The binder covers one flank of a helix on its target, a DUF722 domain-containing protein from Enterococcus. Leucines, alanines and a tyrosine form a greasy strip there, bordered by glutamates.

Target sequence: MRTLSEATKKSLDEELFEYNSIAYEIALRKLEIETTREQDENVGGGKSGYISKIPESLVIKYSEDSRIQYLEKLRSDIEQLYHECTEEQRLIIDLRWLLNESNTWEEVATKIHCSEKSVYRKREKILERYAKIKGKM

Starting binder, a helical miniprotein of 71 residues: SSFERRLRRVLERLMRMSSEQIRRYIRRAAESDDEADQDLVRLLEALLRARKRGRVDVDEVFRLFKRLIRQ

The two are predicted to dock like this:
């Protein structure tokens, strides 16, 4: 596996920080879609005398929305990463990206009882696995 | 901030909508098992309660939501 560029590592790091907000971003986007409907938008001719089933019409709009598609894939990729990681790697992911404790890498190193040099190597292994999941892996 | 701006815009739209329309959104979101959707339900219910008691500004409801999502 080729080493990741610094730009790629930074991008992957930023994506992992987004995980905690993904569900709220999806919920907000669904509500944005719902609240911008100012008229009955037909799905198969749904006027007042023909009540469209709200779940089906909205499910189609959500599934076609590129922002929701992106967020769902992002959440799925991060969850796959977490599932594939070792217990130590999961602890690092929790401490650095998922818990709202805002740990620096120095603080993570202290909490898992390793040197700062070691924690950066462990970070790189996690990001390499994440890149593999996202790329075509 | 981008999320907060978008949320404020949505809340302003909701304030102009009928309570019946807002209840429709609550019913749909309540069917979800997602915690974020349940937090949204709590927010929308708080909006309806504030409306029944009298006037509530968008900033107050926005601050409530921020506390719910630990911002």
């Amino acid at each position: 596996m080729r080493t990741l560029s610094e730009a790629t590592k930074k991008s992957l790091d930023e994506e992992l920080f987004e995980y905690n907000s993904i569900a709220y971003e999806i919920a907000l986007r669904k509500l944005e879609i719902e609240t911008t409907r100012e008229q009955d938008e037909n799905v198969g001719g749904g006027k007042s005398g023909y009540i469209s089933k709200i779940p089906e019409s909205l499910v189609i709009k959500y599934s076609e929305d590129s922002r929701i598609q992106y967020l769902e894939k992002l959440r799925s990729d991060i969850e796959q990463l977490y599932h594939e990681c070792t217990e130590e790697q999961r602890l690092i992911i929790d401490l650095r990206w998922l818990l709202n404790e805002s740990n620096t890498w120095e603080e993570v190193a202290t909490k898992i009882h390793c040197s700062e040099k070691s924690v950066y190597r462990k970070r790189e292994k996690i990001l390499e696995r994440y890149a593999k999941i996202k790329g075509k892996m | 901030s981008s999320f907060e701006r978008r949320l404020r815009r949505v809340l302003e739209r909701l304030m102009r909508m009928s309570s019946e329309q807002i209840r429709r959104y609550i019913r749909r979101a309540a069917e979800s098992d997602d915690e974020a959707d349940q937090d949204l339900v709590r927010l929308l219910e708080a909006l309806l309660r504030a409306r029944k008691r009298g006037r509530v500004d968008v900033d107050e409801v926005f601050r409530l939501f921020k506390r719910l999502i630990r911002q």

At the outset, the binder's first helix lies along target Tyr24, Leu28, Leu31 and Thr35, with the other three helices adding contacts alongside. All structures and binding changes here are computed by a model, not measured. Each round alters the binder, starting from the best design so far.

What happens to the bound state with leucine in place of Phe3, alanine in place of Leu7 and valine in place of Ile69? Phe3 rests against target Tyr24, Glu25 and Leu28; Leu7 shares that leucine, and Ile69 that tyrosine.

Prediction: It is destabilised. The binder shifts, Leu3 reaches only target Tyr24, and binder Arg6 loses its salt bridge to target Glu25. Three smaller side chains probably cover the strip less well, though their effects cannot be separated.

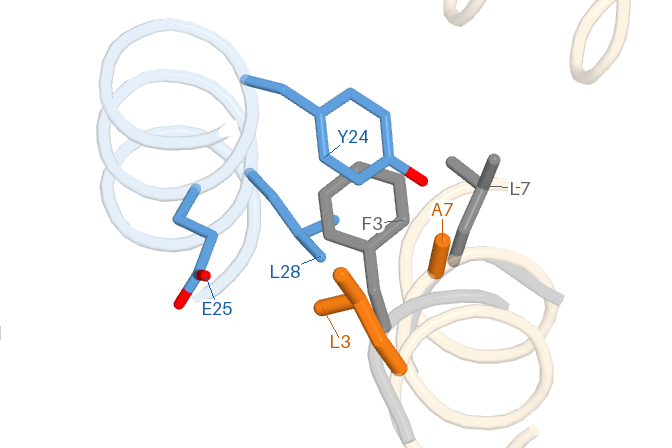
Leucine in place of Phe3 and alanine in place of Leu7, with old side chains gray, new ones orange and target Tyr24, Glu25 and Leu28 blue. The close-ups each come from a single predicted structure, whose polar contacts are dashed; the text goes by what most predictions agree on, which may be fewer bonds.

Is it worth putting aspartate in place of Phe3, lysine in place of Arg28 and tryptophan in place of Ala36? Phe3 covers the strip, Arg28 bonds to target Glu34 and Tyr62, and Ala36 nestles against target Ala23 and Tyr24.

Prediction: Probably not; binding falls sharply. No reliable placement emerges. A negative charge beside target Glu25 and a bulky ring in an alanine's space are both plausible causes.

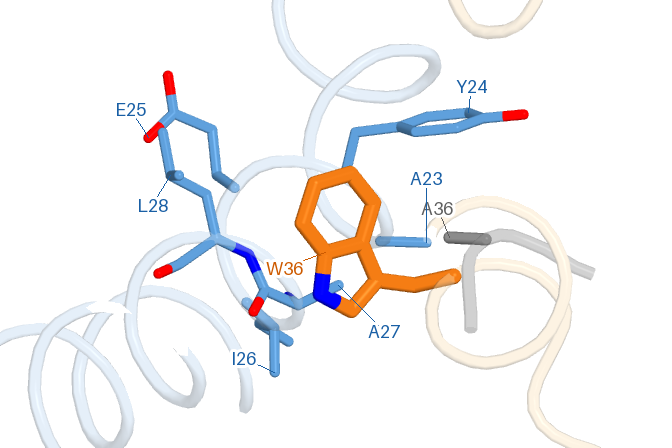
Tryptophan in place of Ala36, overlaid on the earlier pose beside target Ala23 through Leu28.

Weaker or stronger: the binder with methionine in place of Arg13, a first-helix residue that leans on target Thr35?

Prediction: Weaker. Methionine only grazes that threonine, and in the shifted pose binder Leu14 loses touch with it. The loss may owe more to this rearrangement than to any need for arginine.

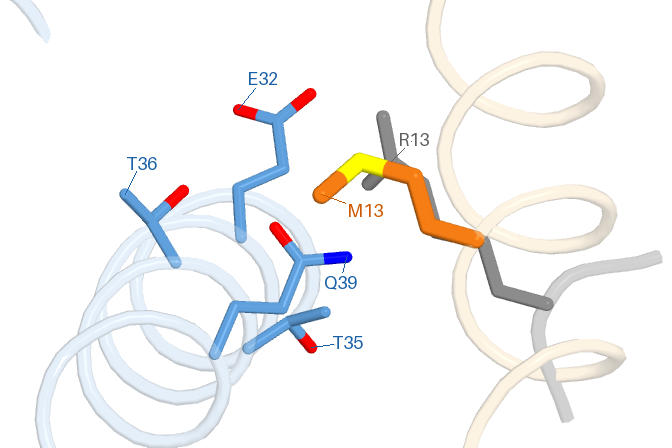
Methionine in place of Arg13, near target Glu32, Thr35 and Thr36.

In which direction is binding pushed by methionine in place of both Tyr25 and Lys66, with valine in place of Ile69? Tyr25, on the second helix, meets target Leu31, Glu34 and Thr35. On the fourth, Lys66 has no steady partner and Ile69 touches target Tyr24.

Prediction: Upward, and all three changes are carried forward. Met25 still touches target Leu31 and Glu34, though it gives up a hydrogen bond to the latter's backbone. Val69 stays on target Tyr24, Met66 remains off the interface, and binder Leu14 gains target Leu31. Flexible methionine may let its neighbours settle better, but this round isolates no single change.

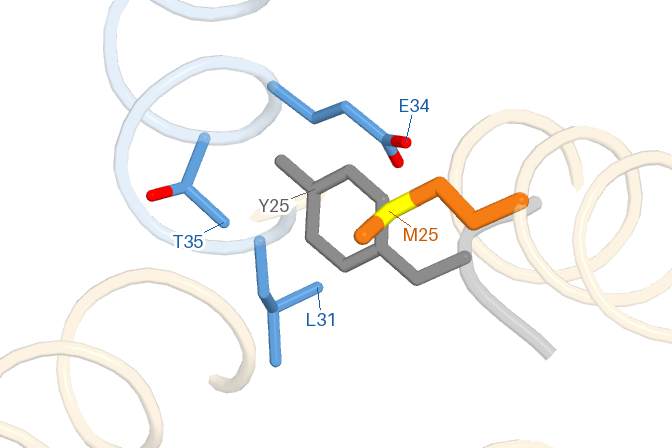
Methionine in place of Tyr25, beside target Leu31, Glu34 and Thr35.

A help, a hindrance or neither: glutamate in place of Gln21, phenylalanine in place of Arg28 and isoleucine in place of Leu40? Gln21 hydrogen-bonds to target Glu38, Arg28 pairs with target Glu34, and Leu40 just brushes target Leu31.

Prediction: A help, making this the best design so far. Phe28 reaches Leu58, Val59 and Tyr62 on another target helix, while Ile40 fits against target Ala27 and Leu31. Glu21 has no steady contact, but binder Asp37 gains a salt bridge to target Lys30. The added nonpolar packing plausibly outweighs the lost polar bonds, although the credit belongs to the set.

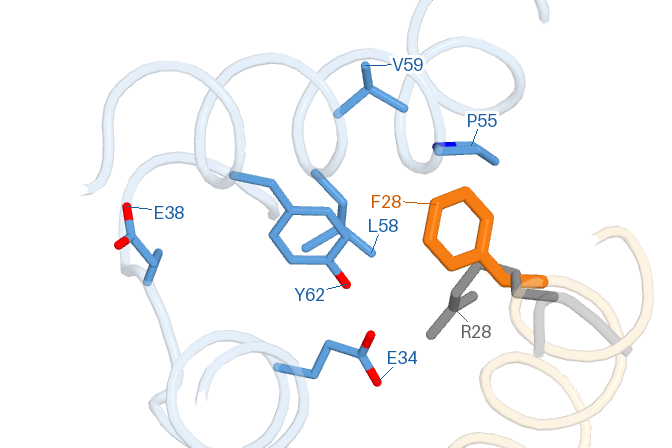
Phenylalanine in place of Arg28, with target Glu34, Pro55, Leu58, Val59 and Tyr62.

Better, worse or a tie: glutamine in place of Arg6? This first-helix arginine lies on target Leu28 and forms salt bridges with target Glu25 and Glu32, despite the nearby positive charge of target Arg67.

Prediction: Far worse. Glutamine keeps the leucine contact and hydrogen-bonds to target Glu32, but being neutral it forms neither salt bridge. With only one change made, the likely lesson is that these glutamates need a positive partner here.

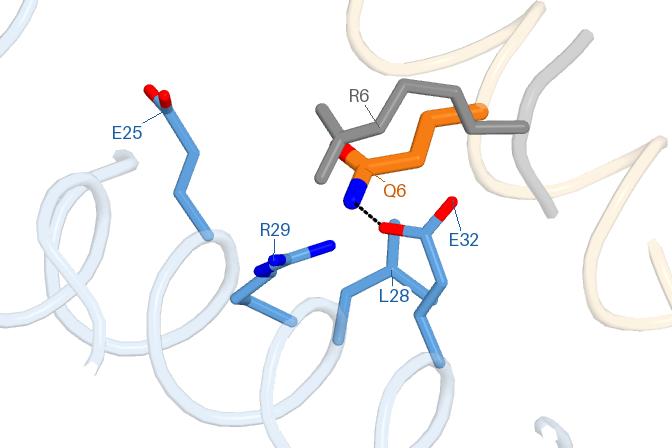
Glutamine in place of Arg6, facing target Glu25, Leu28, Arg29 and Glu32.

How does the bound state respond to alanine in place of Met17, asparagine in place of Phe28 and lysine in place of Leu43? Met17 touches target Thr35 from a loop, Phe28 covers the patch around target Val59, and Leu43 skims target Leu31.

Prediction: It is destabilised. Ala17 and Lys43 make no lasting contact. Asn28 hydrogen-bonds to target Glu34 and touches target Ile54, probably a poor exchange for the ring's packing, though the other changes may contribute.

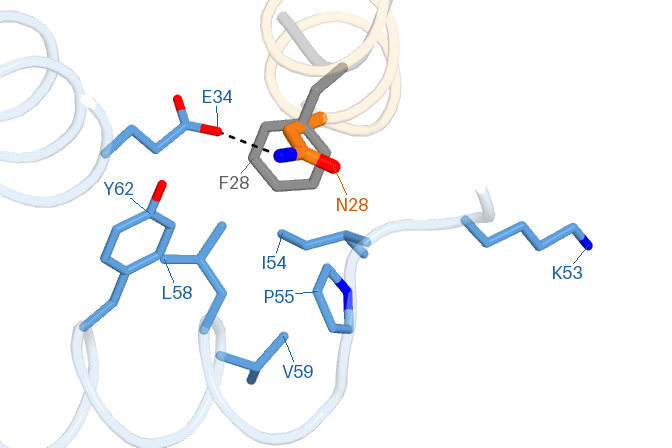
Asparagine in place of Phe28, with target Glu34, Ile54, Leu58, Val59 and Tyr62.

Would glycine in place of Met25, which now lies against target Glu34, be worthwhile?

Prediction: Not for binding, which stays about the same, so methionine is kept. Glycine scarcely reaches target Leu31 and Thr35, and the binder shifts, taking its Phe3 to target Asn20, Ser21 and Asn100. The contacts do not explain why this move costs so little.

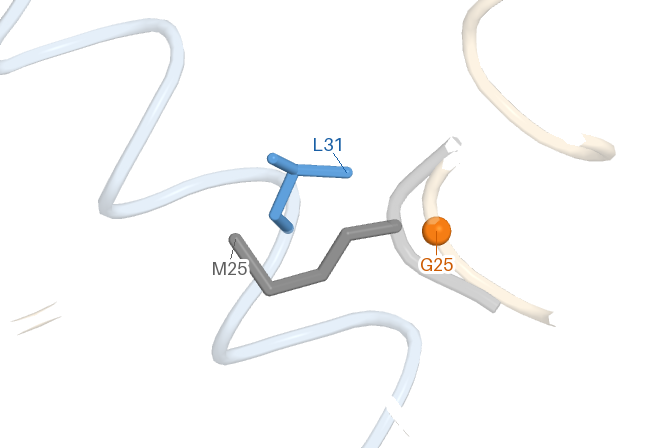
Glycine in place of Met25 near target Leu31, with the old binder overlaid on the new pose.

Is the binder weaker or stronger with tyrosine in place of both Phe3 and Met17, and phenylalanine in place of Val10? Phe3 sits by target Tyr24, Met17 by target Thr35, and Val10 among target Leu28, Leu31 and Glu32.

Prediction: Weaker. The binder docks differently: Tyr3 moves to target Phe17 and Asn20, Phe10 takes over Phe3's former site, and Tyr17 hydrogen-bonds to target Glu32. The larger side chains may not fit the original alignment.

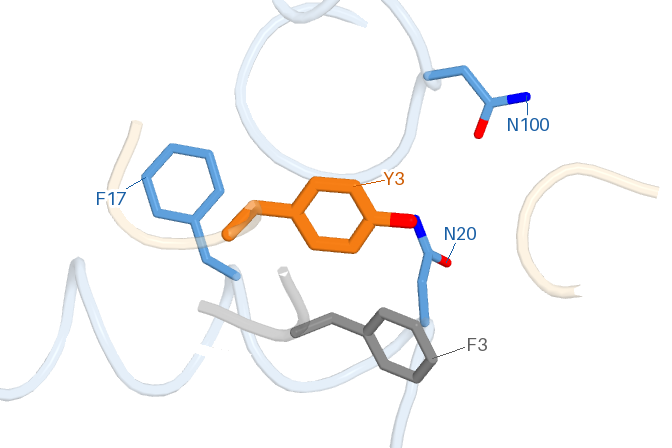
Tyrosine in place of Phe3 near target Phe17, Asn20 and Asn100, with the old binder overlaid on the new pose.

Which way does binding go with lysine in place of Phe3, methionine in place of Val10 and serine in place of Arg13? Together the old residues follow the target helix from Tyr24 to Thr35.

Prediction: Steeply downward. The model cannot place this binder with confidence. A charged lysine on the greasy strip is one suspect, but there are no dependable contacts to confirm it.

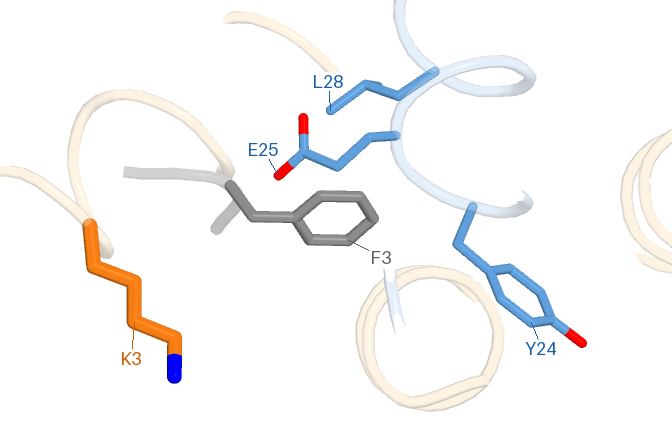
Lysine in place of Phe3, overlaid on the earlier pose beside target Tyr24, Glu25 and Leu28.

What is the verdict on lysine in place of Arg13, which still rests on target Thr35: help, hindrance or neither?

Prediction: Neither, really, and arginine stays. Lysine touches the same threonine, suggesting that this contact does not depend on arginine's particular head group.

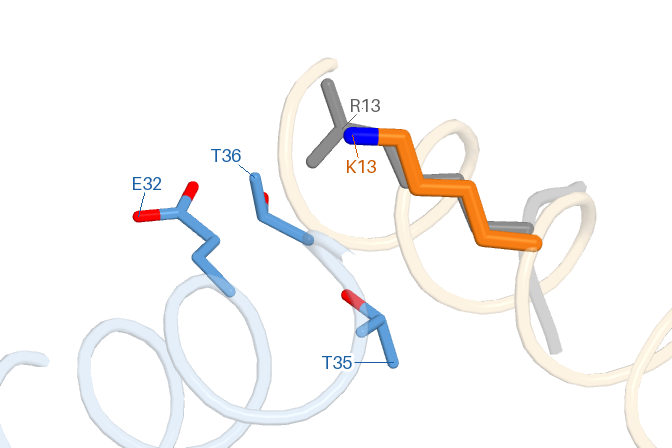
Lysine in place of Arg13, near target Glu32, Thr35 and Thr36.

Is the variant better, worse or tied with lysine in place of Leu14, arginine in place of Glu21 and leucine in place of Phe65? Leu14 meets target Thr35, Glu21 has no regular partner, and Phe65 meets target Tyr24.

Prediction: Much worse. No trustworthy bound arrangement appears. Hydrophobic residues like Leu14 and Phe65 often help hold a helical bundle together, so the changes may disturb the binder's fold as well as its interface.

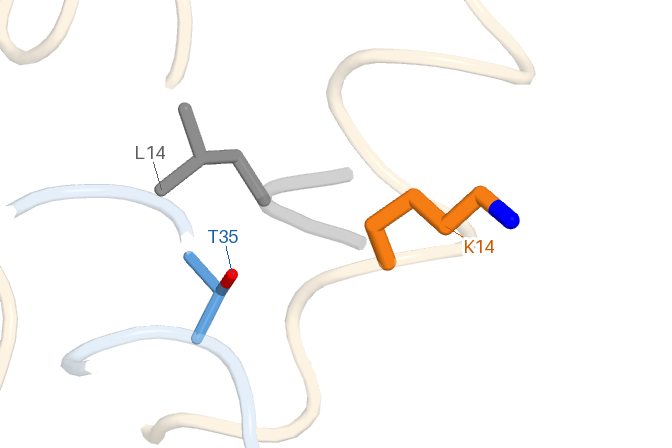
Lysine in place of Leu14, overlaid on the earlier pose beside target Thr35.

What is the impact on the bound state of valine in place of Leu11, a first-helix residue with no steady target contact?

Prediction: It is stabilised, and valine joins the best design so far. Val11 is also off the interface, yet contacts along the third helix change: binder Glu35 gains target Ala23, and binder Ala36 trades target Tyr24 for Ile26 and Ala27. Binder Met17 leaves target Thr35, and binder Asp39 loses its hydrogen bond to target Tyr24. The effect seems indirect, perhaps through how the binder's helices fit together.

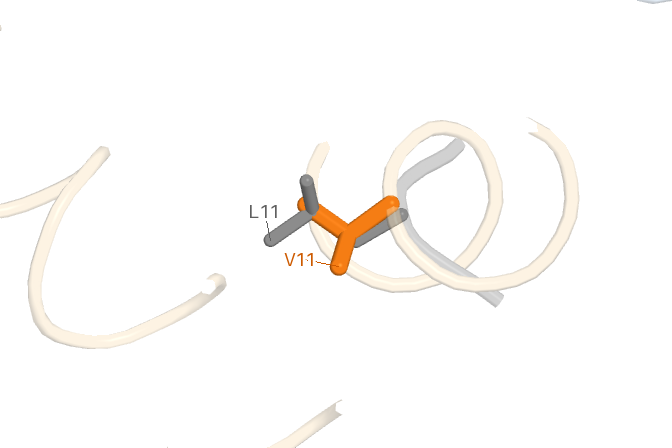
Valine in place of Leu11, with no target residue near enough to draw.

Is there anything to gain from isoleucine in place of both Phe3 and Val10, with phenylalanine in place of Ala36? The first two flank target Leu28, while Ala36 sits against target Ala23, Ile26 and Ala27.

Prediction: Probably not; binding drops a long way. The binder finds no convincing position. Crowding at binder positions 10 and 36 could be responsible, as could losing the ring at position 3.

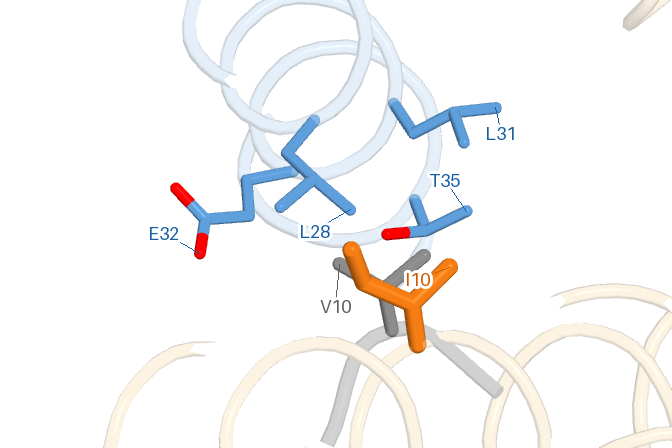
Isoleucine in place of Val10, with target Leu28, Leu31, Glu32 and Thr35.

Weaker or stronger: tyrosine in place of Phe3 on its own? The existing ring lies across target Tyr24, Glu25 and Leu28.

Prediction: Much weaker. The binder adopts a different pose, with Tyr3 against target Asn20 and Asn100. Only a hydroxyl has been added, which suggests that the original site lacks either room or a hydrogen-bond partner for it.

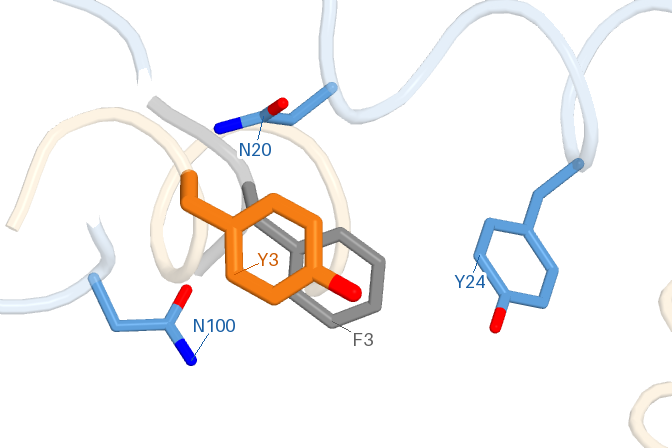
Tyrosine in place of Phe3 with target Asn20, Tyr24 and Asn100, the old binder overlaid on the new pose.

Where does binding move with leucine in place of Glu21, glutamine in place of Ile40 and leucine in place of Val69? Glu21 grazes the target loop from Gly49 to Ile51, Ile40 contacts target Ala27, Lys30 and Leu31, and Val69 touches target Tyr24.

Prediction: Downward. Leu21 reaches target Glu38, and the other two keep their partners, but binder Asp39, Arg42 and Leu43 all lose contacts with target Tyr24. Polar glutamine may suit its greasy surroundings poorly, or the larger Leu69 may disturb the packing around that tyrosine.

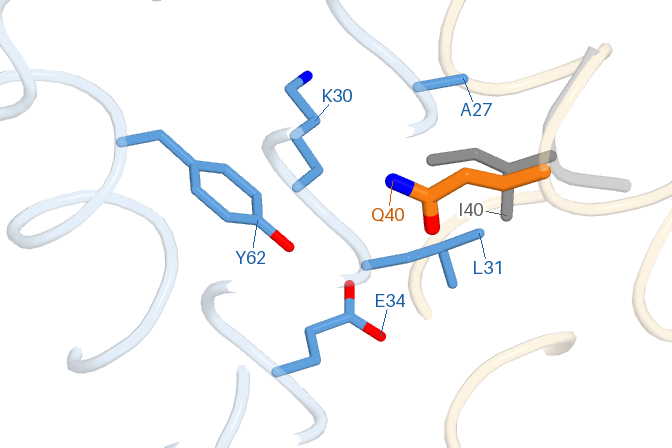
Glutamine in place of Ile40, with target Ala27, Lys30 and Leu31.

Does alanine in place of Arg13 help, hinder or do neither? The arginine now touches target Thr35 and hydrogen-bonds to target Thr36.

Prediction: Neither, so the change is not kept. Alanine still reaches target Thr35, suggesting that the charge and hydrogen bond add little in this design.

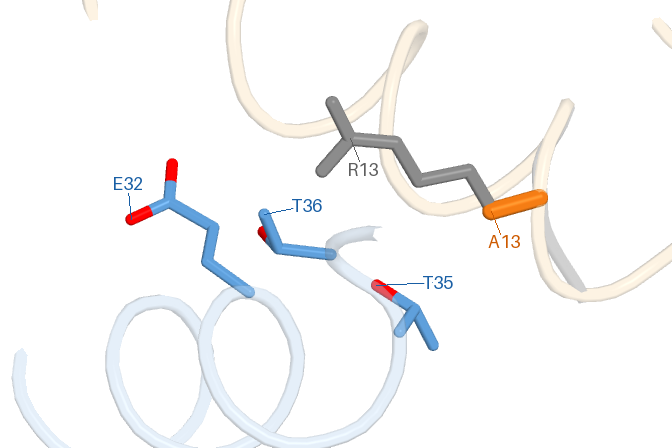
Alanine in place of Arg13, near target Glu32, Thr35 and Thr36.

Which design comes out best overall?

It is the one from the thirteenth round, carrying Val11, Glu21, Met25, Phe28, Ile40, Met66 and Val69. It is predicted to bind far better than the start, with a confidently modelled interface.

Final sequence: SSFERRLRRVVERLMRMSSEEIRRMIRFAAESDDEADQDIVRLLEALLRARKRGRVDVDEVFRLFMRLVRQ

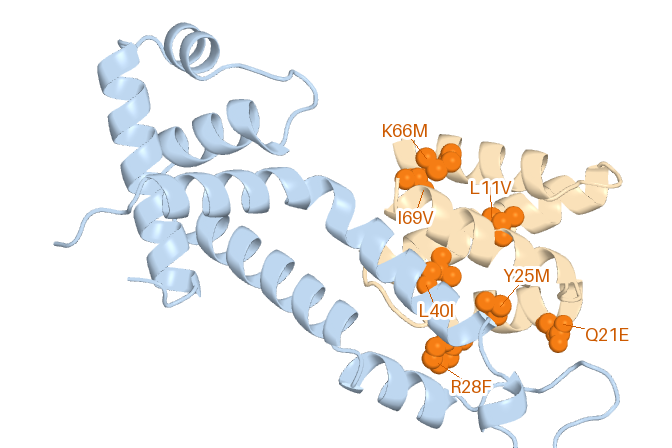
The whole final complex, with the target pale blue, the binder pale orange and side chains that differ from the start as orange spheres.

What does this target want from a binder?

The predictions favor close nonpolar cover of target Tyr24, Ala27, Leu28 and Leu31, supplied by binder Phe3, Leu7, Val10, Ala36, Ile40 and Val69, with a positive charge beside target Glu25 and Glu32. Single changes make the clearest case for phenylalanine at binder position 3 and arginine at 6, and support valine behind the interface at 11. Grouped changes suggest an aromatic ring at 28 for the patch around target Leu58, Val59 and Tyr62, and a branched hydrophobic residue at 40. Binder position 25 tolerates glycine, and 13 accepts lysine or alanine, though methionine there fares worse in the starting design.

The predictions argue most directly against adding a hydroxyl at binder position 3 or removing the charge at 6. More tentatively, they discourage charges at 3 and 14, extra bulk at 10 and 36, and polar side chains at 28 and 40.